# Nanobody variants against a caspase family protein

The target is a caspase family protein from *Nonomuraea fuscirosea*, possibly a single domain of it.

Target sequence: MSGGRKALIIANDVYENPSLGRLRSPVQDARALARALGDPGIGGFEVRVVHNEPAYQMAGHIEDFFLDAVPGGLLVLHLSCHGVKSESGELFFAARNTRPNRLGSTAVPADFVQRCMRGSRSRSIVLFLDCLPT

Starting nanobody, numbered sequentially along the chain: QVQLVESGGGLVQAGGSLRLSCAASGFTLSSYNTYWYRQAPGKEREWVAAIFRGTGFTRYADSVKGRFTISRDNAKNTVYLQMNSLKPEDTAVYYCNVGRYWTGGSNDNYWGQGTQVTVSA

This is the structural model for those sequences.
């Protein structure tokens, strides 16, 4: 039971491309959530907070989070970032280096996250999307 | 002992091709995400390509997309970077890096020593 509760909180509020507006207080909100989830008297989660990384590192954190889960564990992924749609309507999660005209190489596809969730050994997964479309 | 050894660098004319290898010993490469980075003189190290252990997705920096291909041969415990249509701007020391971000609350991160690629005009 203990050690099976893991939370990954990703909060991106600094973007290299100025067309992606800053979200107010996502890092502070992430820290508050991490404190609550990690408190033994509240959540008892093993918590990691990641913020403002380039897309390839953000994707790596997400993949490893789901792939290294123990069976029977409870996983919480919280994403606080811009959501950006491609010209074909595909949803991407913005990272520090996201360029809206180059989403495939500079953002994390929602499909990638879904594939990571499907491949996880954990059957108890909660996804929180605190994402604004741009 | 964990070790990554890059090879395959050299001097090549613009428009040419090279294939870099990153051979791992002491661990199974397919258990890690593998990245290629490069560093030109006087510049910061920049990410070039990635292959993810779980999904098998490959990702590329904009500057190399369409020209470079990352791949993995599990039988040889080796990751490759096929570099086509090389430009003088690709001149750099190329580094192999493996990482795994969530191993009991810590990150595993290993680097090779690098291999020089020089592209002449």
């Amino acid at each position: 039971m203990s050690g099976g509760r893991k939370a990954l909180i990703i909060a991106n509020d600094v973007y290299e491309n100025p067309s992606l507006g800053r979200l107010r207080s996502p890092v502070q909100d992430a820290r508050a959530l991490a404190r609550a989830l990690g408190d033994p008297g509240i959540g008892g989660f093993e918590v990691r907070v990641v913020h403002n990384e380039p897309a390839y590192q953000m994707a790596g954190h997400i993949e490893d989070f789901f792939l290294d889960a123990v069976p029977g564990g409870l996983l919480v992924l919280h994403l606080s970032c811009h959501g950006v749609k491609s010209e074909s309507g595909e949803l991407f999660f913005a990272a520090r280096n996201t360029r809206p005209n180059r989403l495939g190489s500079t953002a994390v596809p929602a499909d990638f996250v879904q594939r990571c969730m499907r491949g996880s050994r954990s059957r108890s997964i909660v996804l929180f999307l605190d994402c604004l479309p741009t | 002992q964990v070790q990554l050894v890059e090879s395959g660098g050299g001097l090549v004319q613009a428009g040419g091709s090279l294939r870099l290898s990153c051979a791992a010993s002491g661990f199974t490469l397919s258990s890690y995400n593998t990245y290629w980075y490069r560093q030109a003189p006087g510049k910061e190290r920049e990410w070039v390509a990635a292959i993810f252990r779980g999904t098998g997705f490959t990702r590329y920096a904009d500057s190399v997309k369409g020209r470079f291909t990352i791949s993995r041969d599990n039988a040889k415990n080796t990751v490759y970077l096929q570099m086509n249509s090389l430009k003088p701007e690709d001149t750099a020391v190329y580094y192999c890096n493996v990482g795994r971000y969530w191993t009991g609350g810590s990150n595993d991160n290993y680097w090779g020593q690098g291999t020089q690629v020089t592209v002449s005009a």

All structures and binding effects here come from computation, not measurement.

## 1. What comes of changing phenylalanine 52 to leucine, glycine 54 to tyrosine and tyrosine 101 to arginine?

This variant is predicted to bind far worse than the starting design, which remains the current lead. Originally, CDR2's Phe52 rests against the target's Ala59, Gly60, Glu63 and Phe112, and Gly54's backbone hydrogen-bonds to Glu63. CDR3's Tyr101 lies against target Gly60, His61 and Asp64. The variant has no reliable placement, so blame cannot be assigned.

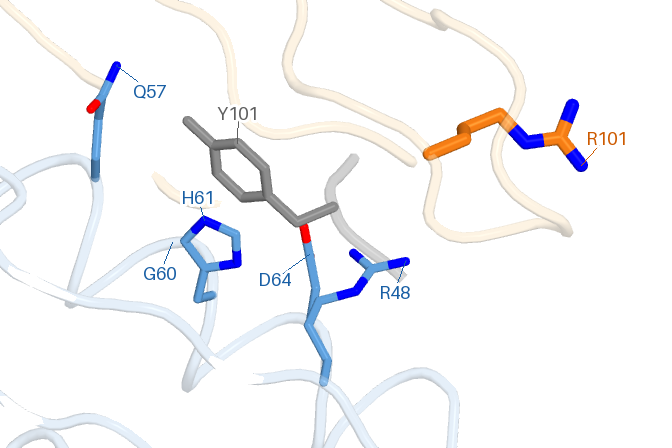
Tyrosine 101 to arginine, overlaid on the earlier pose, with the old side chain gray, the new orange, and target residues including His61 and Asp64 blue. Only one of the repeated predictions is pictured each time, with dashes for its possible hydrogen bonds; the description keeps to bonds found in a majority of the models.

## 2. How about arginine 53 to lysine, glycine 99 to aspartate and glycine 104 to asparagine?

The combination is predicted to be neutral and is not kept. The nanobody docks differently: Arg53 in CDR2 forms salt bridges with target Asp64 and Asp68, whereas Lys53 pairs with target Glu53. In CDR3, Asp99 and Asn104 hydrogen-bond to the target's His51 and Val47 respectively, perhaps offsetting the lost contacts.

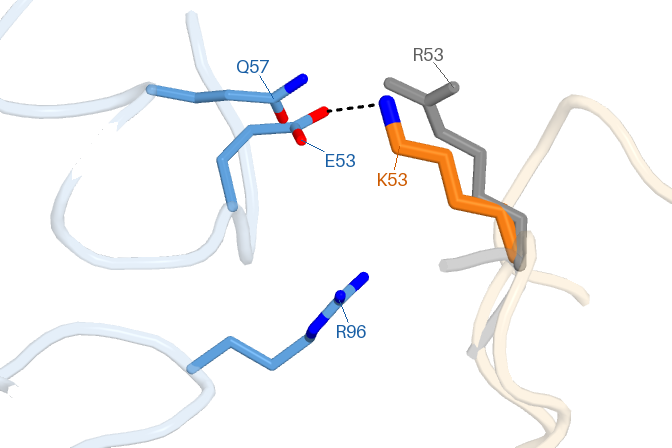
Arginine 53 to lysine near target Glu53, Gln57 and Arg96, with the old binder overlaid on the new pose.

## 3. What follows from tyrosine 35 to proline and serine 106 to leucine?

The pair is predicted to diminish binding greatly. In the lead, CDR1's Tyr35 leans on target Tyr56, while CDR3's Ser106 only grazes target Arg48. No dependable complex emerges. Proline removes an aromatic ring and may distort the backbone, though leucine could also contribute.

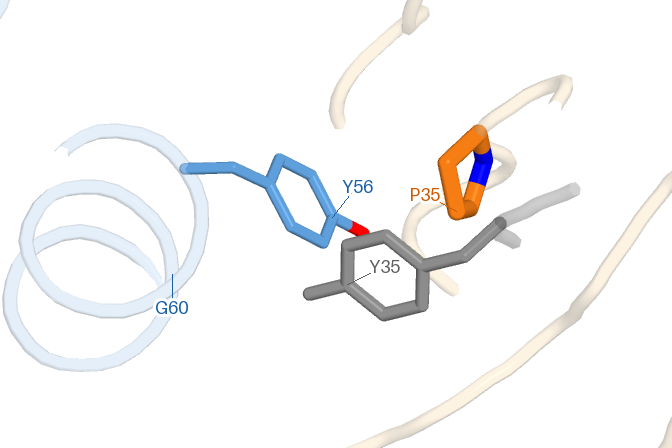
Tyrosine 35 to proline, beside target Tyr56 and Gly60.

## 4. What happens with asparagine 33 to histidine and tyrosine 101 to arginine?

This variant is predicted to bind better and becomes the current lead. CDR1's Asn33 hydrogen-bonds only to target Asp64, but the larger His33 lies against and hydrogen-bonds to Gly60, Glu63 and Asp64. Arg101 trades tyrosine's contacts for a salt bridge to target Asp68, which the binder's Arg100 gives up. The binder's Arg59 also loses two hydrogen bonds. Either substitution could suit this acidic stretch of helix.

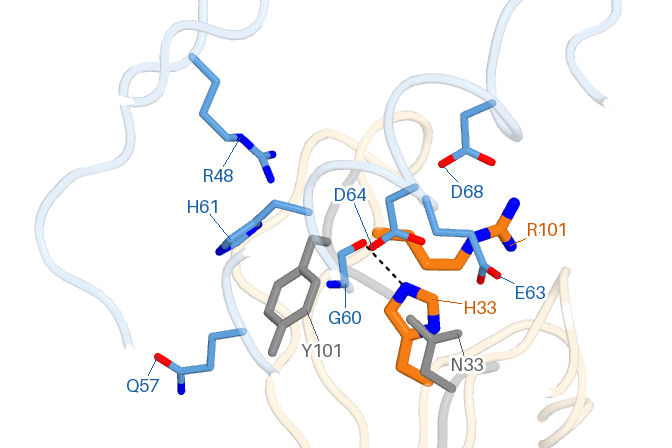
Asparagine 33 to histidine and tyrosine 101 to arginine, near target Gly60, Glu63, Asp64 and Asp68.

## 5. What does glycine 54 to proline do?

It is predicted to be strongly deleterious. The lead's Gly54 hydrogen-bonds through its backbone to target Glu63, and the variant cannot be placed with confidence. Proline has no amide hydrogen to donate and restricts the backbone, either of which could upset this CDR2 turn.

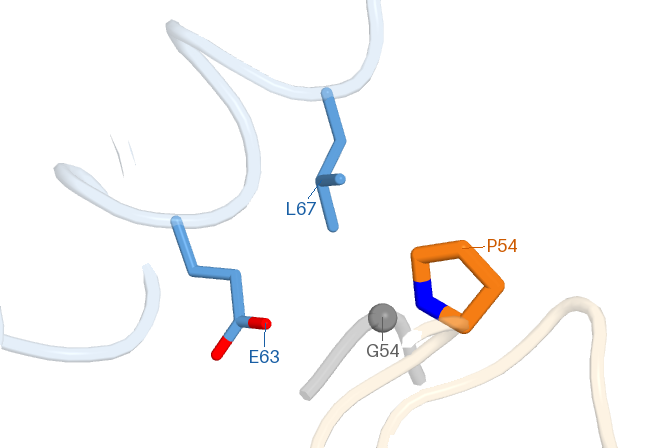
Glycine 54 to proline, beside target Glu63 and Leu67.

## 6. And arginine 101 to aspartate?

Reversing the charge is predicted to boost binding, and Asp101 joins the lead. The salt bridge to target Asp68 gives way to one with Arg48, plus a hydrogen bond to His61 and a backbone hydrogen bond to Asp64. These apparently outweigh Asp64's nearby negative charge and the binder's Trp102 losing contact with target Lys6, Arg48 and Phe65. Position 101 can reach partners of either charge.

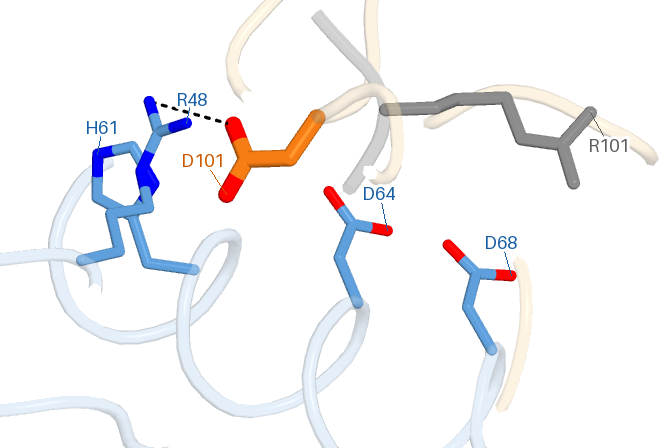
Arginine 101 to aspartate, among target Arg48, His61, Asp64 and Asp68.

## 7. What is the effect of glycine 99 to aspartate alone?

The substitution is predicted to be neutral, so the lead keeps its glycine. Neither residue makes lasting contact with the target, which probably leaves the added charge with little to do.

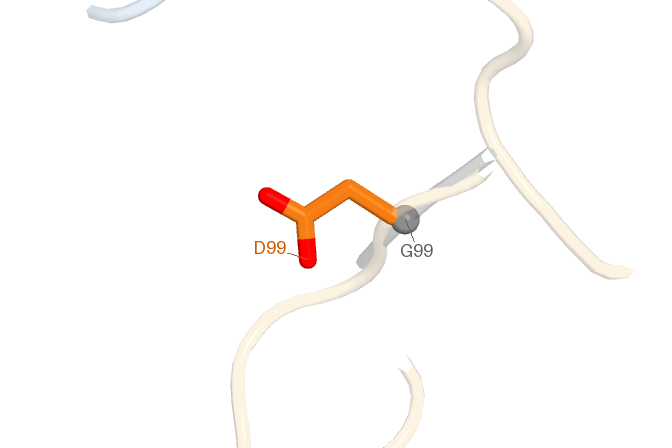
Glycine 99 to aspartate, with no target residue close enough to draw.

## 8. What about tyrosine 35 to tryptophan, arginine 59 to tyrosine and glycine 104 to histidine?

Together they are predicted to be beneficial, and all three enter the lead. CDR2's Arg59 reaches the backbone of target Gly104 and Ala107. Tyr59 keeps the Ala107 hydrogen bond and settles against Ala55, Tyr56, Ala59 and Ser105. Trp35 meets target Tyr56 as tyrosine does, and the binder's position 104 still has no steady partner. Elsewhere, the binder's Phe57 gains contact with Pro109, while His33 leaves Gly60 and Tyr37 no longer presses on Tyr56. Tyr59's broader packing is a plausible but unproven source of the gain.

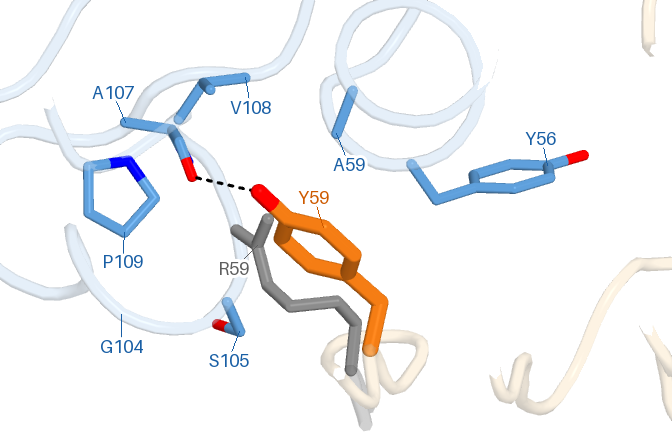
Arginine 59 to tyrosine, near target Tyr56, Ala59, Ser105 and Ala107.

## 9. Where do tryptophan 35 to tyrosine, tyrosine 59 to arginine and glycine 99 to aspartate lead?

The result is predicted to bind much worse, with no trustworthy docking arrangement. The lead's Trp35 and Tyr59 both touch target Tyr56. Since Asp99 alone made little difference earlier, suspicion falls on these two reversions, particularly the loss of Tyr59's broad contact.

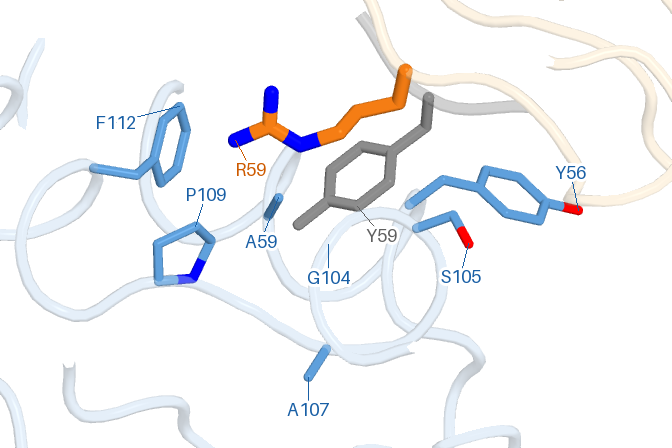
Tyrosine 59 to arginine, near target Tyr56, Gly104, Ser105 and Ala107.

## 10. How do phenylalanine 52 to lysine, tyrosine 59 to valine and tryptophan 102 to histidine fare?

They are predicted to diminish binding sharply, and the variant's position is unresolved. The lead's Phe52 and Tyr59 both cover target Tyr56 and Ala59, whereas Trp102 merely brushes Asp64. Replacing those two rings with a charged chain and a short one may undo that packing.

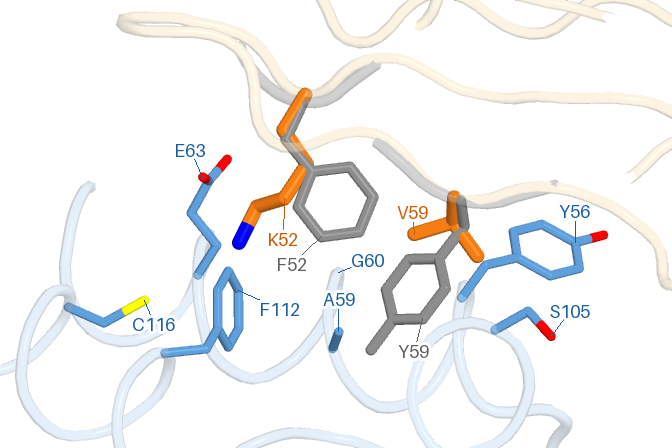
Phenylalanine 52 to lysine and tyrosine 59 to valine, overlaid on the earlier pose near target Tyr56, Ala59 and Phe112.

## 11. What results from alanine 50 to phenylalanine and tryptophan 102 to leucine?

This pair is predicted to be highly deleterious and yields no convincing complex. In the lead, CDR2's Ala50 only skims target Tyr56, and Trp102 hardly meets Asp64. Such light contacts do not explain the drop, though phenylalanine might crowd the rings already around Tyr56.

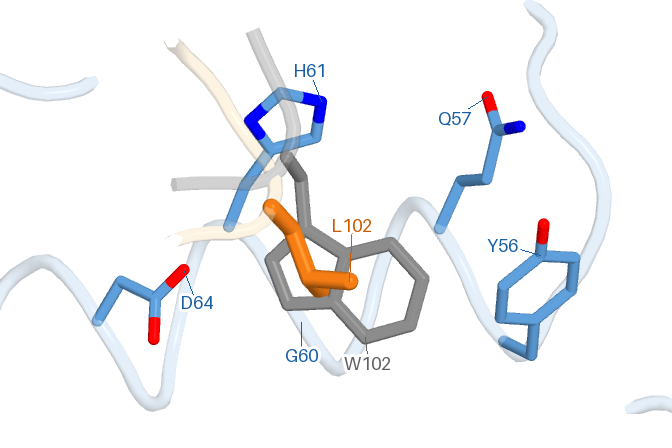
Tryptophan 102 to leucine, with target Tyr56, His61 and Asp64.

## 12. What of histidine 33 to asparagine and arginine 100 to tyrosine?

The variant is predicted to bind far worse. His33 presses against target Glu63 and Asp64 and hydrogen-bonds to the latter, while Asn33 scarcely reaches them. Position 100 only grazes Asp64 either way. The binder's Asp101 also loses its salt bridge to Arg48, and Thr55 its packing against Glu63, although Trp102 gains contact with Asp68. The loosening seems to spread beyond the substituted sites.

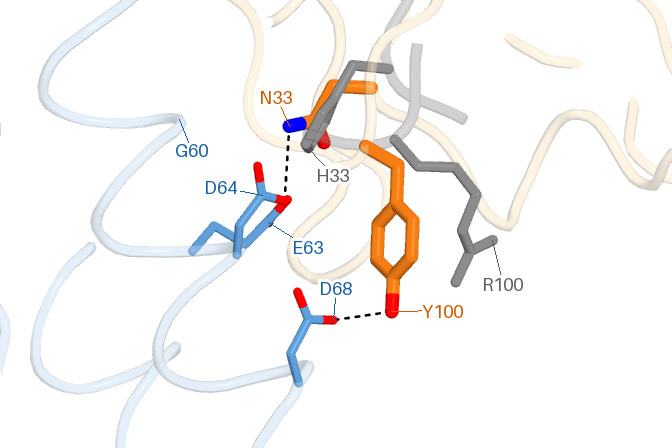
Histidine 33 to asparagine and arginine 100 to tyrosine, near target Glu63, Asp64 and Asp68.

## 13. How do histidine 33 to glutamate and phenylalanine 52 to isoleucine play out?

They are predicted to diminish binding severely, leaving no credible placement. Glutamate would bring negative charge to where His33 meets target Glu63 and Asp64, and isoleucine may cover less of Phe52's patch. Either could be responsible.

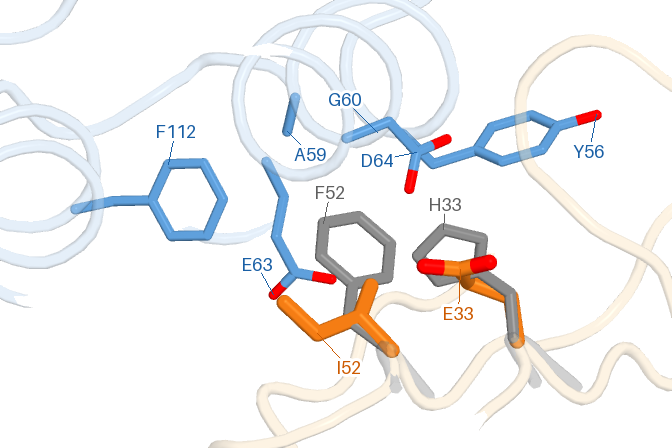
Histidine 33 to glutamate and phenylalanine 52 to isoleucine, overlaid on the earlier pose near target Glu63, Asp64 and Phe112.

## 14. What happens with threonine 55 to serine and tyrosine 59 to arginine?

This variant is predicted to bind much worse. In CDR2, Ser55 keeps a hydrogen bond to target Glu63 but loses threonine's backbone bond and its packing on Glu63 and Phe112. Arg59 exchanges tyrosine's contacts for a hydrogen bond to the backbone of target Gly104, and the binder's Phe57 leaves Pro109. His33 and Tyr37 regain their earlier contacts, evidently too little to offset the thinner CDR2 packing.

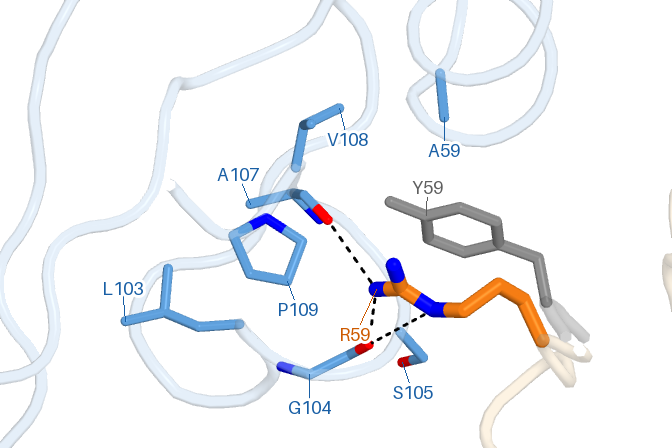
Tyrosine 59 to arginine, beside target Gly104, Ala107 and Pro109.

## 15. What comes of phenylalanine 52 to asparagine and tyrosine 59 to phenylalanine?

The two are predicted to be strongly deleterious, and no clear binding mode appears. Asparagine puts a small polar group where Phe52 meets target Ala59 and Phe112. Phe59 keeps a ring but lacks the hydroxyl that presumably bonds to target Ala107. Their effects cannot be separated.

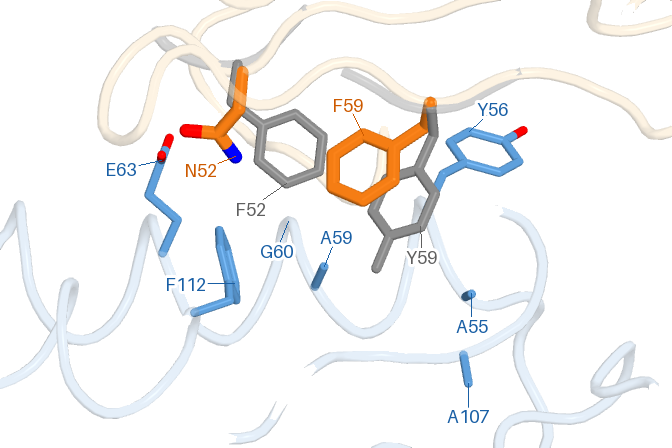
Phenylalanine 52 to asparagine and tyrosine 59 to phenylalanine, overlaid on the earlier pose near target Ala59, Ala107 and Phe112.

## 16. How about alanine 50 to tryptophan, phenylalanine 52 to valine and phenylalanine 57 to glutamine?

This trio is predicted to bind far worse, without a reliable docked structure. The lead's Phe52 and Phe57 both touch target Phe112, and Phe57 also meets Pro109. Removing both rings may strip this hydrophobic contact, while Trp50 could be too bulky beside target Tyr56.

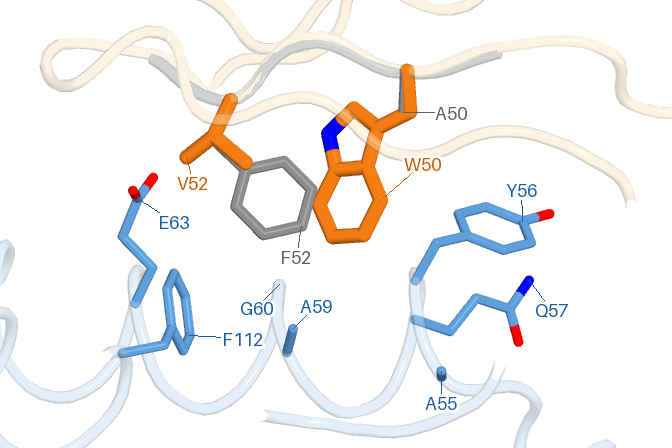
Alanine 50 to tryptophan and phenylalanine 52 to valine, overlaid on the earlier pose near target Tyr56, Ala59 and Phe112.

## 17. What does tryptophan 35 to tyrosine do alone?

It is predicted to boost binding and is kept. Both rings rest on target Tyr56, so the contacts do not explain the gain, though the smaller one may fit more easily. This suggests that variant 8 improved despite Trp35, and that variant 9 suffered mainly from losing Tyr59.

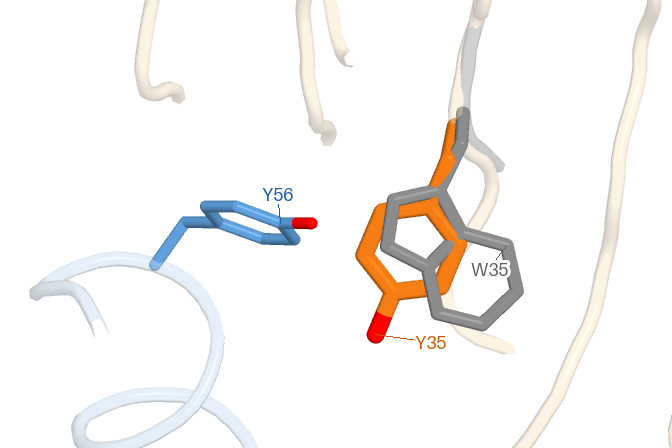
Tryptophan 35 to tyrosine, beside target Tyr56.

## What does this target want from a binder?

Variant 17 is the best design, predicted to bind far better than the starting nanobody, with a confidently modelled interface. It differs from the start at His33, Tyr59, Asp101 and His104.

Final sequence: QVQLVESGGGLVQAGGSLRLSCAASGFTLSSYHTYWYRQAPGKEREWVAAIFRGTGFTYYADSVKGRFTISRDNAKNTVYLQMNSLKPEDTAVYYCNVGRDWTHGSNDNYWGQGTQVTVSA

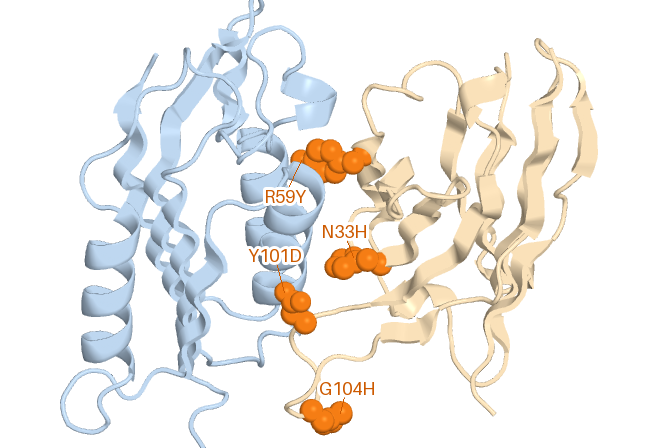
The final complex, with the target pale blue, the binder pale orange and the side chains that differ from the start as orange spheres.

The predictions favor aromatic packing on the target's Tyr56, Ala59, Pro109 and Phe112. The binder's Tyr35, Tyr37 and Trp47 gather around Tyr56, Phe52 and Phe57 cover Phe112, and Tyr59 adds packing and a hydrogen bond to Ala107. Every variant replacing Phe52 or Tyr59 is predicted to bind much worse, though always alongside other substitutions.

For the target's acidic Glu63, Asp64 and Asp68, the models favor hydrogen-bond donors and positive charge: His33, Arg53, Thr55 and the Gly54 backbone. At binder position 101 they prefer aspartate to arginine, pairing it with target Arg48 and His61. Nearby, Trp102 again lies against target Lys6, Arg48 and Phe65, while the framework's Asp62 pairs with target Arg99. The binder's His104 has no demonstrated role.

The predictions argue directly against proline at binder position 54 and tryptophan at 35. Less certainly, since the evidence comes from combined substitutions, they disfavor proline at 35, bulky rings at 50, an acid at 33, and loss of the rings at 52, 57 and 59.